User: The target is a bacterial DUF7000 domain-containing protein: MKTLNEQIESYTQQLRRGEIQIAYKGILAFMGKLRAAFIKKYPHYDVSNIYPGYLDMSYFSLSTKSLKDQGLKIAIVYLHEKGSFEGWLSARNRDIARNYKLVLNNLSDEINIFHDQDNQDAIMECILIDTPDFEDQAQLINVIDQRVEKFVAAIINH

The starting design is a 91-residue minibinder: SRRISNLEDVLAILQRARIARNYNGVEEDEASFYIRVMLGKLAARNPDIPELEEIYDEAQRLVDAGYSVAEVVRELAPATERRLAAARRRA

Folding the sequences together gives this model.
């Protein structure tokens, strides 16, 4: 079992190689492009700033007029330990979340809708892309956009 | 001890949200979302540490009542530090 000093030394050695900084900056730069694409395509949506996180999750939120009227929003999340993008449905408060958990039945598995029991604040999640290819960012944006649209449509049309 | 470590994680989550609000341009809703998500996960992963669910429930209550992130941290951090101090005395 390593001491904190040993863990910090390992951390420092990895950072000296520069690869972690390049990857982190690249992921956040991509999320900036993704966010900008959503703002451009959906000018009437509320799109938040990016929360960069602390190597746990990096995310921004999307709220359509229909979702906002129902007290809902979607987070577009990069999970650094998984290496994947997920969409999370969230509610403004616990009463709204409880009502939607009771109402949402048998949603299509077309876009890999699921619920992680450990993620108890979320109503449900979808996989946007499990193994993103950051070398083709235009295609990565297209895939994420299409899957977000399907996720939103599934929620609105339940 | 797992209790001590998890209570330290609560304080770290609160501090990360406060930093995001104060220095990184993150909106109130997104910083409070981070608090709820991370506290909710911490509690779900540690059901044998009931303090974590209590802290998560209080965080949700404060956010529902319209408290800012600064106010949520001001309420929860001292209470968590007291729980942490008590846990350390018993260890």
């Amino acid at each position: 079992m390593k001491t904190l000093n040993e863990q910090i030394e390992s951390y420092t050695q990895q950072l000296r190689r520069g690869e972690i900084q390049i990857a982190y900056k690249g992921i956040l730069a991509f999320m900036g492009k993704l966010r900008a694409a959503f703002i451009k395509k959906y000018p009437h949506y509320d799109v938040s700033n990016i929360y960069p996180g602390y190597l746990d999750m990096s995310y921004f939120s999307l709220s359509t007029k229909s979702l906002k009227d129902q007290g809902l929003k979607i987070a577009i999340v990069y999970l650094h330990e998984k290496g994947s993008f997920e969409g999370w449905l969230s509610a403004r408060n616990r009463d709204i979340a409880r009502n939607y958990k009771l109402v949402l039945n048998n949603l299509s598995d077309e876009i890999n809708i699921f619920h992680d029991q450990d993620n108890q604040d979320a109503i449900m999640e979808c996989i946007l892309i499990d193994t993103p290819d950051f070398e083709d960012q235009a295609q990565l944006i297209n895939v994420i956009d299409q899957r977000v649209e399907k996720f939103v449509a599934a929620i609105i049309n339940h | 001890s797992r209790r001590i470590s998890n209570l330290e994680d609560v304080l770290a989550i609160l501090q990360r949200a406060r930093i995001a609000r104060n220095y990184n341009g993150v909106e109130e809703d997104e910083a409070s979302f981070y608090i709820r998500v991370m506290l909710g996960k911490l509690a779900a992963r540690n059901p044998d540490i009931p303090e974590l669910e209590e802290i998560y429930d209080e965080a949700q209550r404060l956010v529902d009542a319209g408290y800012s992130v600064a106010e949520v941290v001001r309420e929860l951090a001292p209470a968590t530090e007291r729980r942490l101090a008590a846990a350390r005395r018993r260890a």

Where do they meet?

Reply: The site spans target strands carrying Met57, Tyr59, Ser61, Lys73, Ala75, Trp88 and Ser90, with surrounding stretches at Ser48 to Asp56, Arg92 to Arg94 and Asp116 to Asp121. The binder lays helix 2 across it, flanked by helix 1, the connecting loop and helix 3. All structures and binding outcomes here are predicted from modeled complexes, not measured.

User: What does G40M/R45V do in helix 2?

Reply: It is predicted to bind far more weakly. Originally, the backbone of binder Gly40 hydrogen-bonds to target Gln120, and binder Arg45 forms a salt bridge with target Asp118. The variant has no reliable placement. Added bulk, lost charge or both could be responsible.

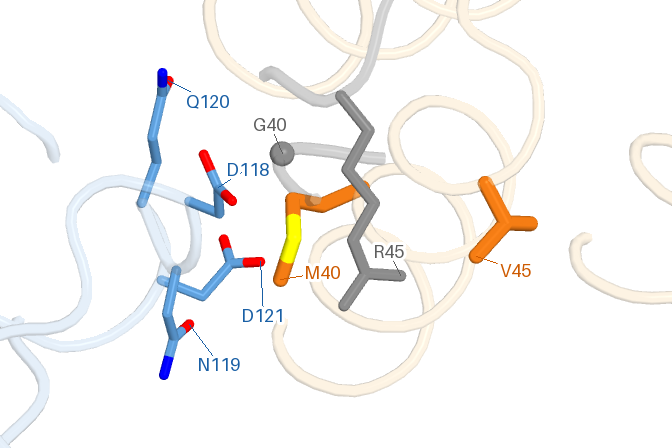
G40M/R45V near target Asp118 and Gln120, with old side chains gray, new ones orange and target residues blue. Only one of the repeated predictions is pictured each time, with dashes for its possible hydrogen bonds; some don't hold up in repeat predictions, and the text doesn't count them.

User: And E30Q, in the same helix?

Reply: Computed binding drops sharply, with no dependable pose. Binder Glu30 touches target Ser48, hydrogen-bonds to Ser61 and through backbone to Tyr59, and pairs with Lys73. Glutamine is similar in size but neutral, suggesting that the carboxylate matters.

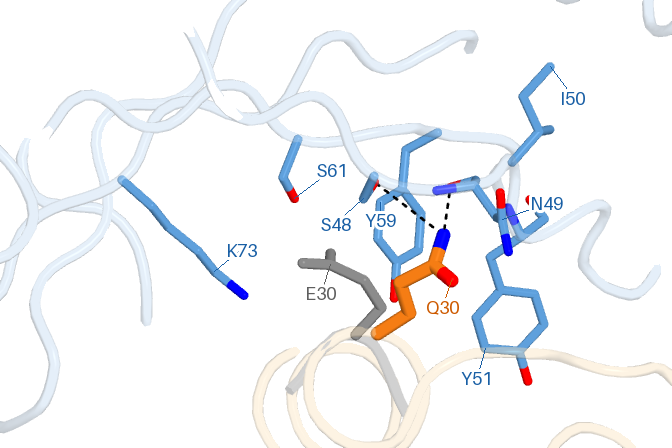
E30Q beside target Ser48, Tyr59, Ser61 and Lys73.

User: What about E30H/A44T?

Reply: By the model, it is far less likely to bind, and its position is uncertain. Histidine also removes the charge facing target Lys73, while threonine adds a branch where binder Ala44 meets target Asp118 and Gln120. Their effects cannot be separated.

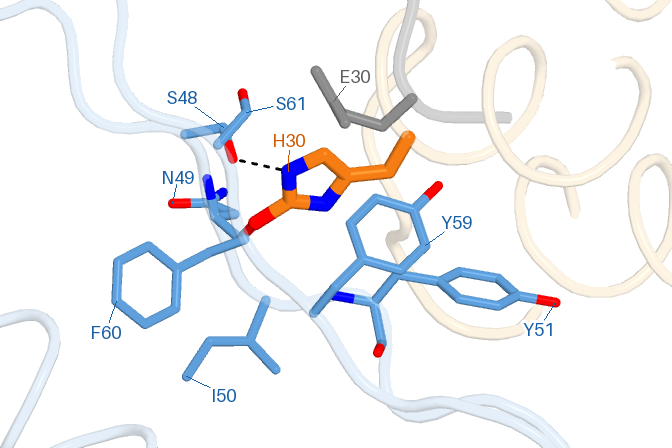
E30H near target Ser48, Tyr59 and Ser61.

User: How does A44E fare?

Reply: It is predicted to be strongly deleterious, leaving no credible complex. A longer, negative side chain replaces the methyl group against target Asp118 and Gln120, so crowding and charge repulsion are both plausible.

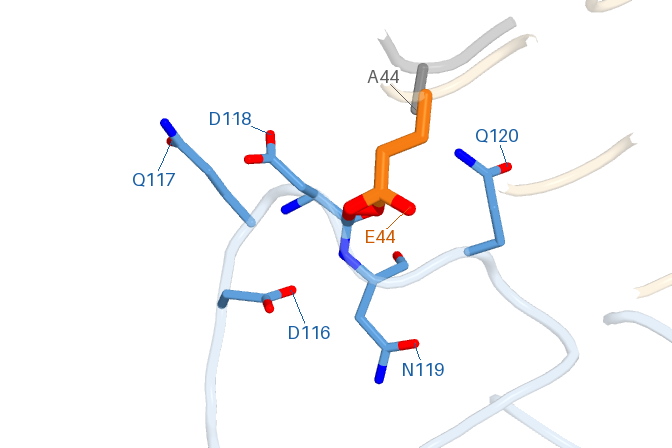
A44E beside target Asp116, Asp118 and Gln120.

User: What happens with Q60H in helix 3?

Reply: It is predicted to bind more tightly and becomes the working design. Binder His60 keeps the glutamine's contact with target Arg94 and adds a hydrogen bond to Asp121, against which binder Tyr56 now also rests. The imidazole ring seems suited to linking these two target residues.

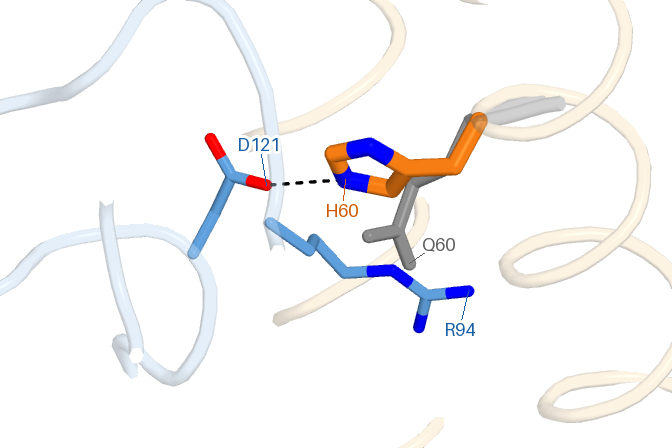
Q60H with target Arg94 and Asp121.

User: And F33W/R36Q in helix 2?

Reply: It is inferior to the working design by the score. Binder Phe33 lies over target Tyr59, Lys73, Ala75 and Ser90; tryptophan keeps these, reaches Trp88 and hydrogen-bonds to Ser90. However, binder Gln36 only grazes target Asp121, lacking the arginine's hydrogen bond to the target Arg92 backbone, and binder Glu30 loses its packing against target Tyr59. Those losses may outweigh the gains.

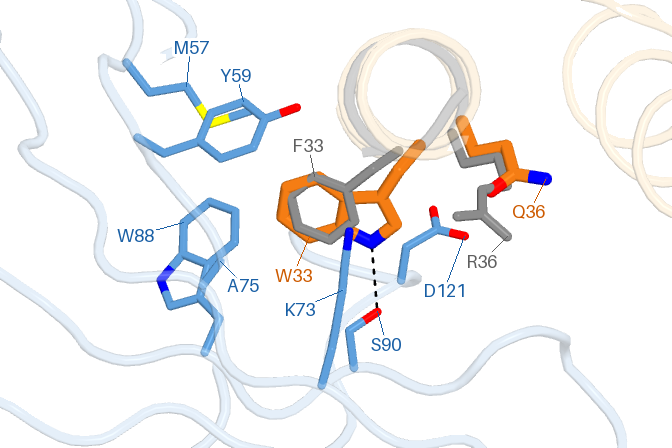
F33W/R36Q among target Tyr59, Trp88, Ser90 and Asp121.

User: What does F33R/D57W do?

Reply: Computed binding falls steeply, and the model finds no convincing arrangement. Binder position 33 trades an aromatic ring for a positive charge beside target Lys73, while helix 3 loses the salt bridge from binder Asp57 to target Arg94. Either could be costly.

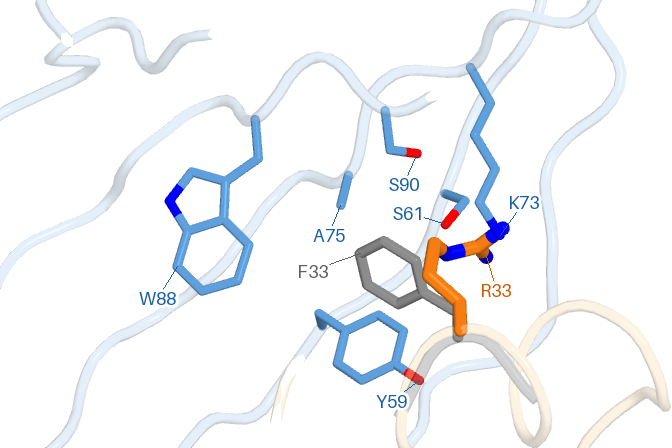
F33R, laid onto the earlier design's pose, near target Tyr59, Lys73 and Ala75.

User: How about A17G/Y34M/K41I/A43Y?

Reply: This design is much less likely to bind, by the model, and cannot be placed reliably. Binder Tyr34 had contacted target Tyr51, Asp56 and Met57, hydrogen-bonding to Asp56, and binder Lys41 had met target Asn119. Binder Ala17, in helix 1, and Ala43 had only brushed target Tyr51 and Gln120, respectively. Losing the tyrosine is a plausible cause, but nothing isolates it.

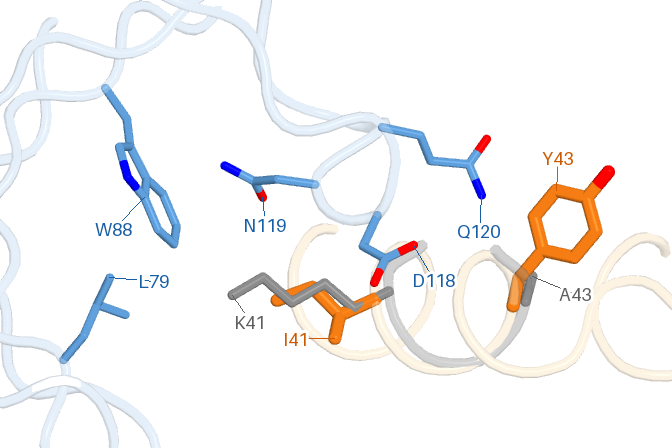
K41I and A43Y, laid onto the earlier design's pose, near target Trp88, Asn119 and Gln120.

User: And M38K, midway along helix 2?

Reply: It is predicted to be about neutral and is not kept. The lysine retains methionine's contact with target Asp56 and adds a salt bridge. Meanwhile, binder Arg36 swaps its hydrogen bond to the target Arg92 backbone for a salt bridge with Asp121. The new ion pairs bring no clear gain, perhaps because they must compete with water.

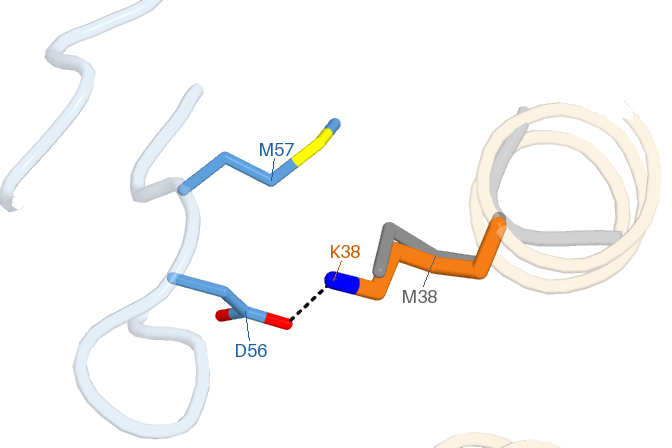
M38K beside target Asp56 and Met57.

User: What does K41S do, one turn along?

Reply: It is predicted to bind much more weakly. Binder Lys41 lay against target Asn119, whereas serine scarcely reaches Asp118, and binder Arg45 loses its salt bridge to that aspartate. Length and positive charge may both help hold this acidic loop.

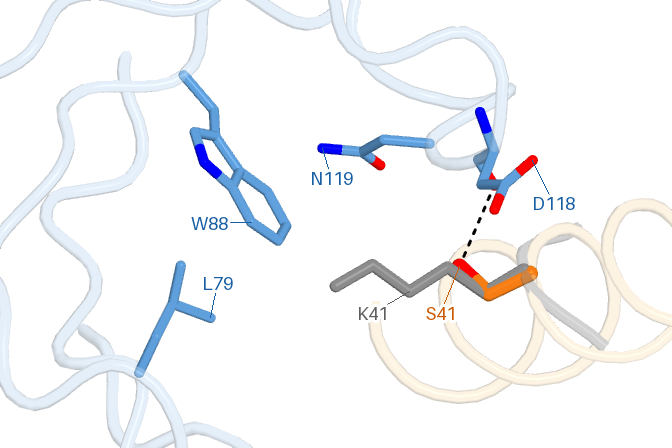
K41S near target Trp88, Asp118 and Asn119.

User: What about A12F/N24Q/M38K/Y67K?

Reply: Computed binding goes up, and all four join His60 in the working design. In helix 1, binder Phe12 reaches target Tyr54, where alanine had no steady contact. Binder loop residue Gln24 now skims target Pro52, and binder Lys38 pairs with target Asp56. Binder position 67, in another loop, has no lasting contact before or after. Since M38K alone was about neutral, the others probably contribute, perhaps through the new aromatic contact.

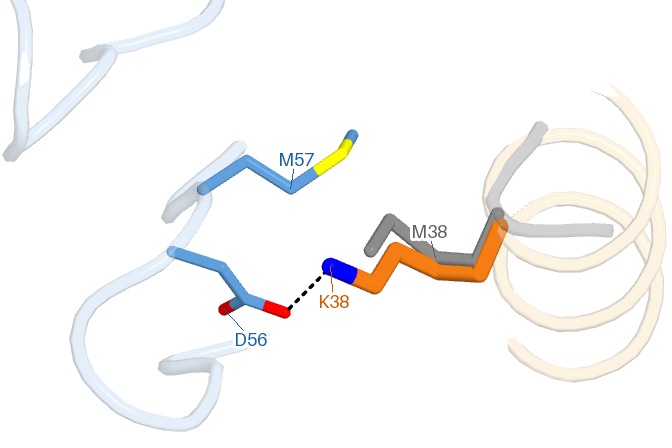
M38K with target Asp56 and Met57.

User: How does Y34W fare in helix 2?

Reply: It is predicted to be highly deleterious, with no trustworthy pose. Binder Tyr34 fits against target Tyr51 and Asp56, hydrogen-bonding to Asp56 and through backbone to Tyr59. Tryptophan is larger and, like the earlier methionine, lacks the hydroxyl, so tyrosine's shape and polar tip may both matter.

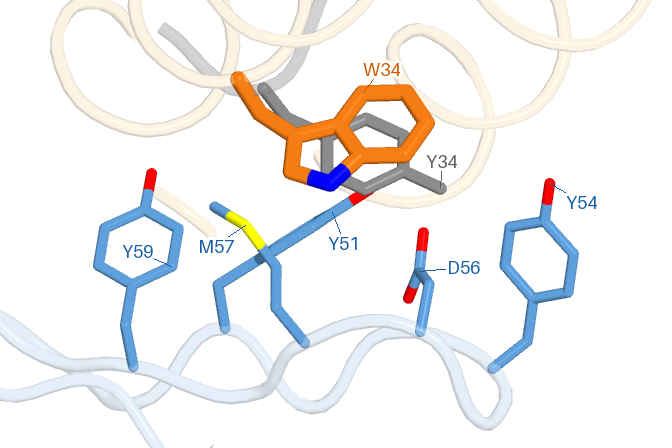
Y34W among target Tyr51, Asp56 and Tyr59.

User: And R16Q/A77S, in helices 1 and 4?

Reply: This pair is superior by the score and enters the working design. Binder Gln16 keeps a backbone hydrogen bond to target Tyr51 but gives up the arginine's packing and hydrogen bond with Tyr54. Binder Gln24 settles against target Pro52, while neither alanine nor serine at binder position 77 steadily touches the target. The contacts do not clearly explain the gain.

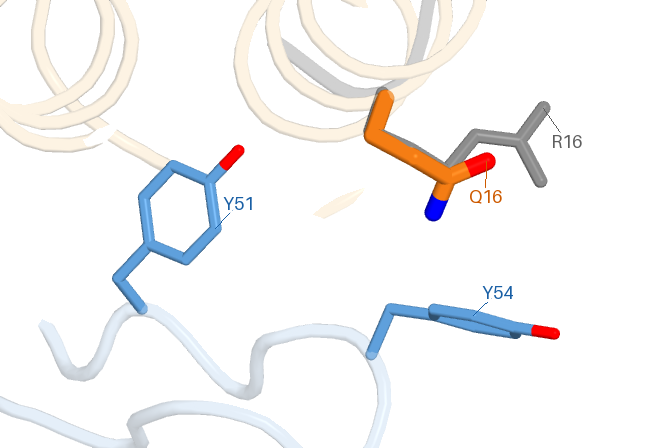
R16Q beside target Tyr51 and Tyr54.

User: What happens with A20V/Y56I?

Reply: The model makes it far less likely to bind and gives no clear placement. Valine adds bulk where binder Ala20, in helix 1, meets target Tyr51. In helix 3, binder Tyr56 had rested against target Gln120 and Asp121, with a hydrogen bond to Asp121 that isoleucine's side chain cannot make. Either change might be responsible.

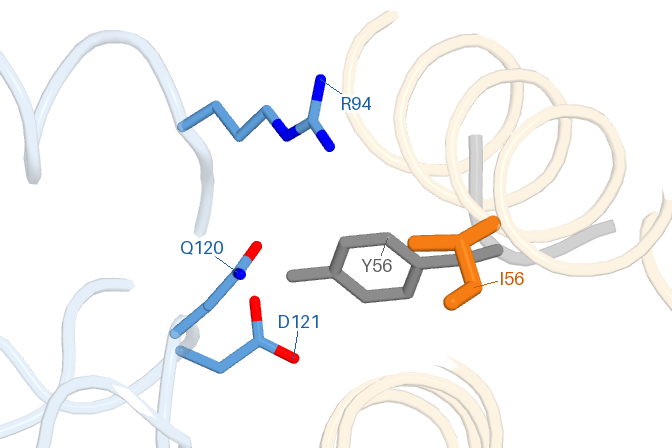
Y56I near target Arg94, Gln120 and Asp121.

User: What about E30D/F33W?

Reply: It is predicted to bind far more weakly. Binder Asp30 keeps the glutamate's links to target Tyr59, Ser61 and Lys73 and hydrogen-bonds to Ser48. Binder Trp33 adds target Met57, Trp88 and a hydrogen bond to Ser90, and binder Asp29 pairs with target Lys73. Yet binder Gln16 loses its bond to target Tyr51, and binder Tyr34 its packing against target Asp56. The shorter acid, the larger ring or both may shift the binder.

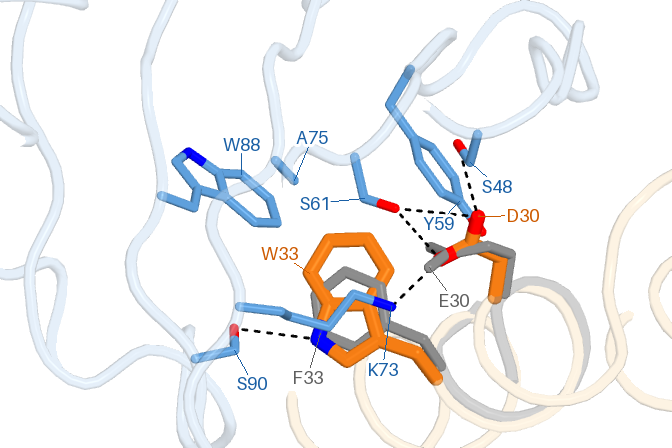
E30D/F33W among target Ser48, Tyr59, Lys73, Trp88 and Ser90.

User: And G40H?

Reply: Computed binding goes down a long way. Binder His40 touches target Asn119 and hydrogen-bonds to the Asp118 backbone, replacing glycine's bond to Gln120. Binder Lys41 gains target Trp88 and Glu125, and binder Tyr34 trades packing against target Asp56 for Met57. Farther off, binder Gln16 and Gln24 lose target Tyr51 and Pro52. A bulky side chain here may displace the whole binder, which also fits the earlier methionine design.

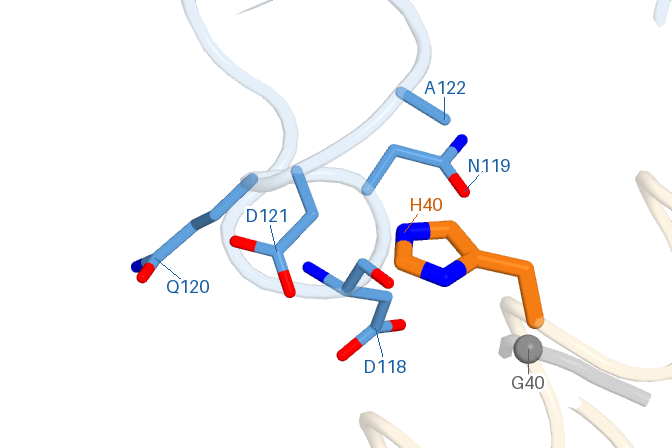
G40H beside target Asp118, Asn119 and Gln120.

User: How does V37W/R45D fare in helix 2?

Reply: It is far inferior by the score. Binder Trp37 keeps valine's contacts with target Met57 and Trp88 and adds Asp56, but binder Asp45 loses the arginine's hold on target Asp118. Binder Glu30 and Phe33 gain contacts, while Phe12, Gln16 and Gln24 lose theirs with target Tyr54, Tyr51 and Pro52. Wedging by the ring and repulsion between aspartates are both possible.

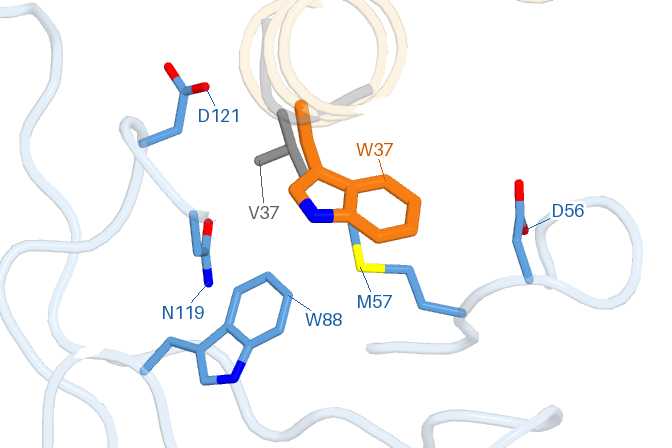
V37W near target Asp56, Met57 and Trp88.

User: Which design is best overall?

Reply: The one carrying A12F/R16Q/N24Q/M38K/Q60H/Y67K/A77S. It is predicted to bind far more tightly than the start, with a confidently modeled interface.

Its sequence is: SRRISNLEDVLFILQQARIARNYQGVEEDEASFYIRVKLGKLAARNPDIPELEEIYDEAHRLVDAGKSVAEVVRELSPATERRLAAARRRA

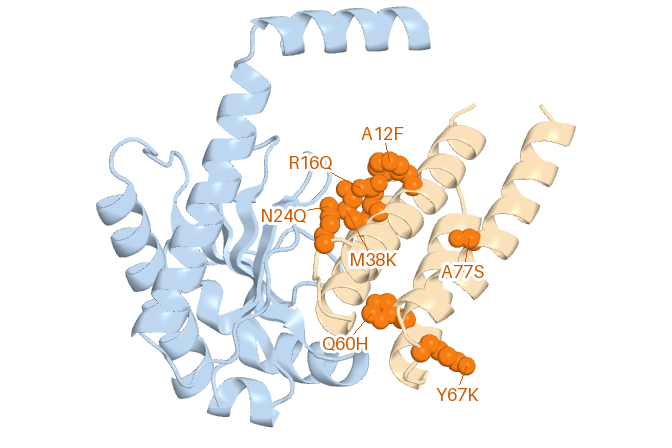
The final complex, with the target pale blue, the binder pale orange and side chains that differ from the start as orange spheres.

User: What does this target want from a binder?

Reply: The predictions favor preserving the central face of helix 2: glutamate at binder position 30 for target Ser61 and Lys73, and tyrosine at 34 for target Tyr51 and Asp56. Phenylalanine at 33 and valine at 37 cover the target's strands, though neither was changed alone. Facing target Asp118 to Gln120, they favor small residues at binder positions 40 and 44, lysine at 41 and probably arginine at 45.

Computed gains come at the edges. Binder His60 links target Arg94 and Asp121, alongside the retained binder Tyr56 and Asp57. Binder Phe12, Gln16 and Gln24 meet target Tyr54, Tyr51 and Pro52, though their individual contributions are unresolved.

The predictions argue against neutralizing binder Glu30, shortening Lys41, putting acid beside target Asp118, or enlarging the binder's central side chains, where extra local contacts repeatedly come with losses elsewhere.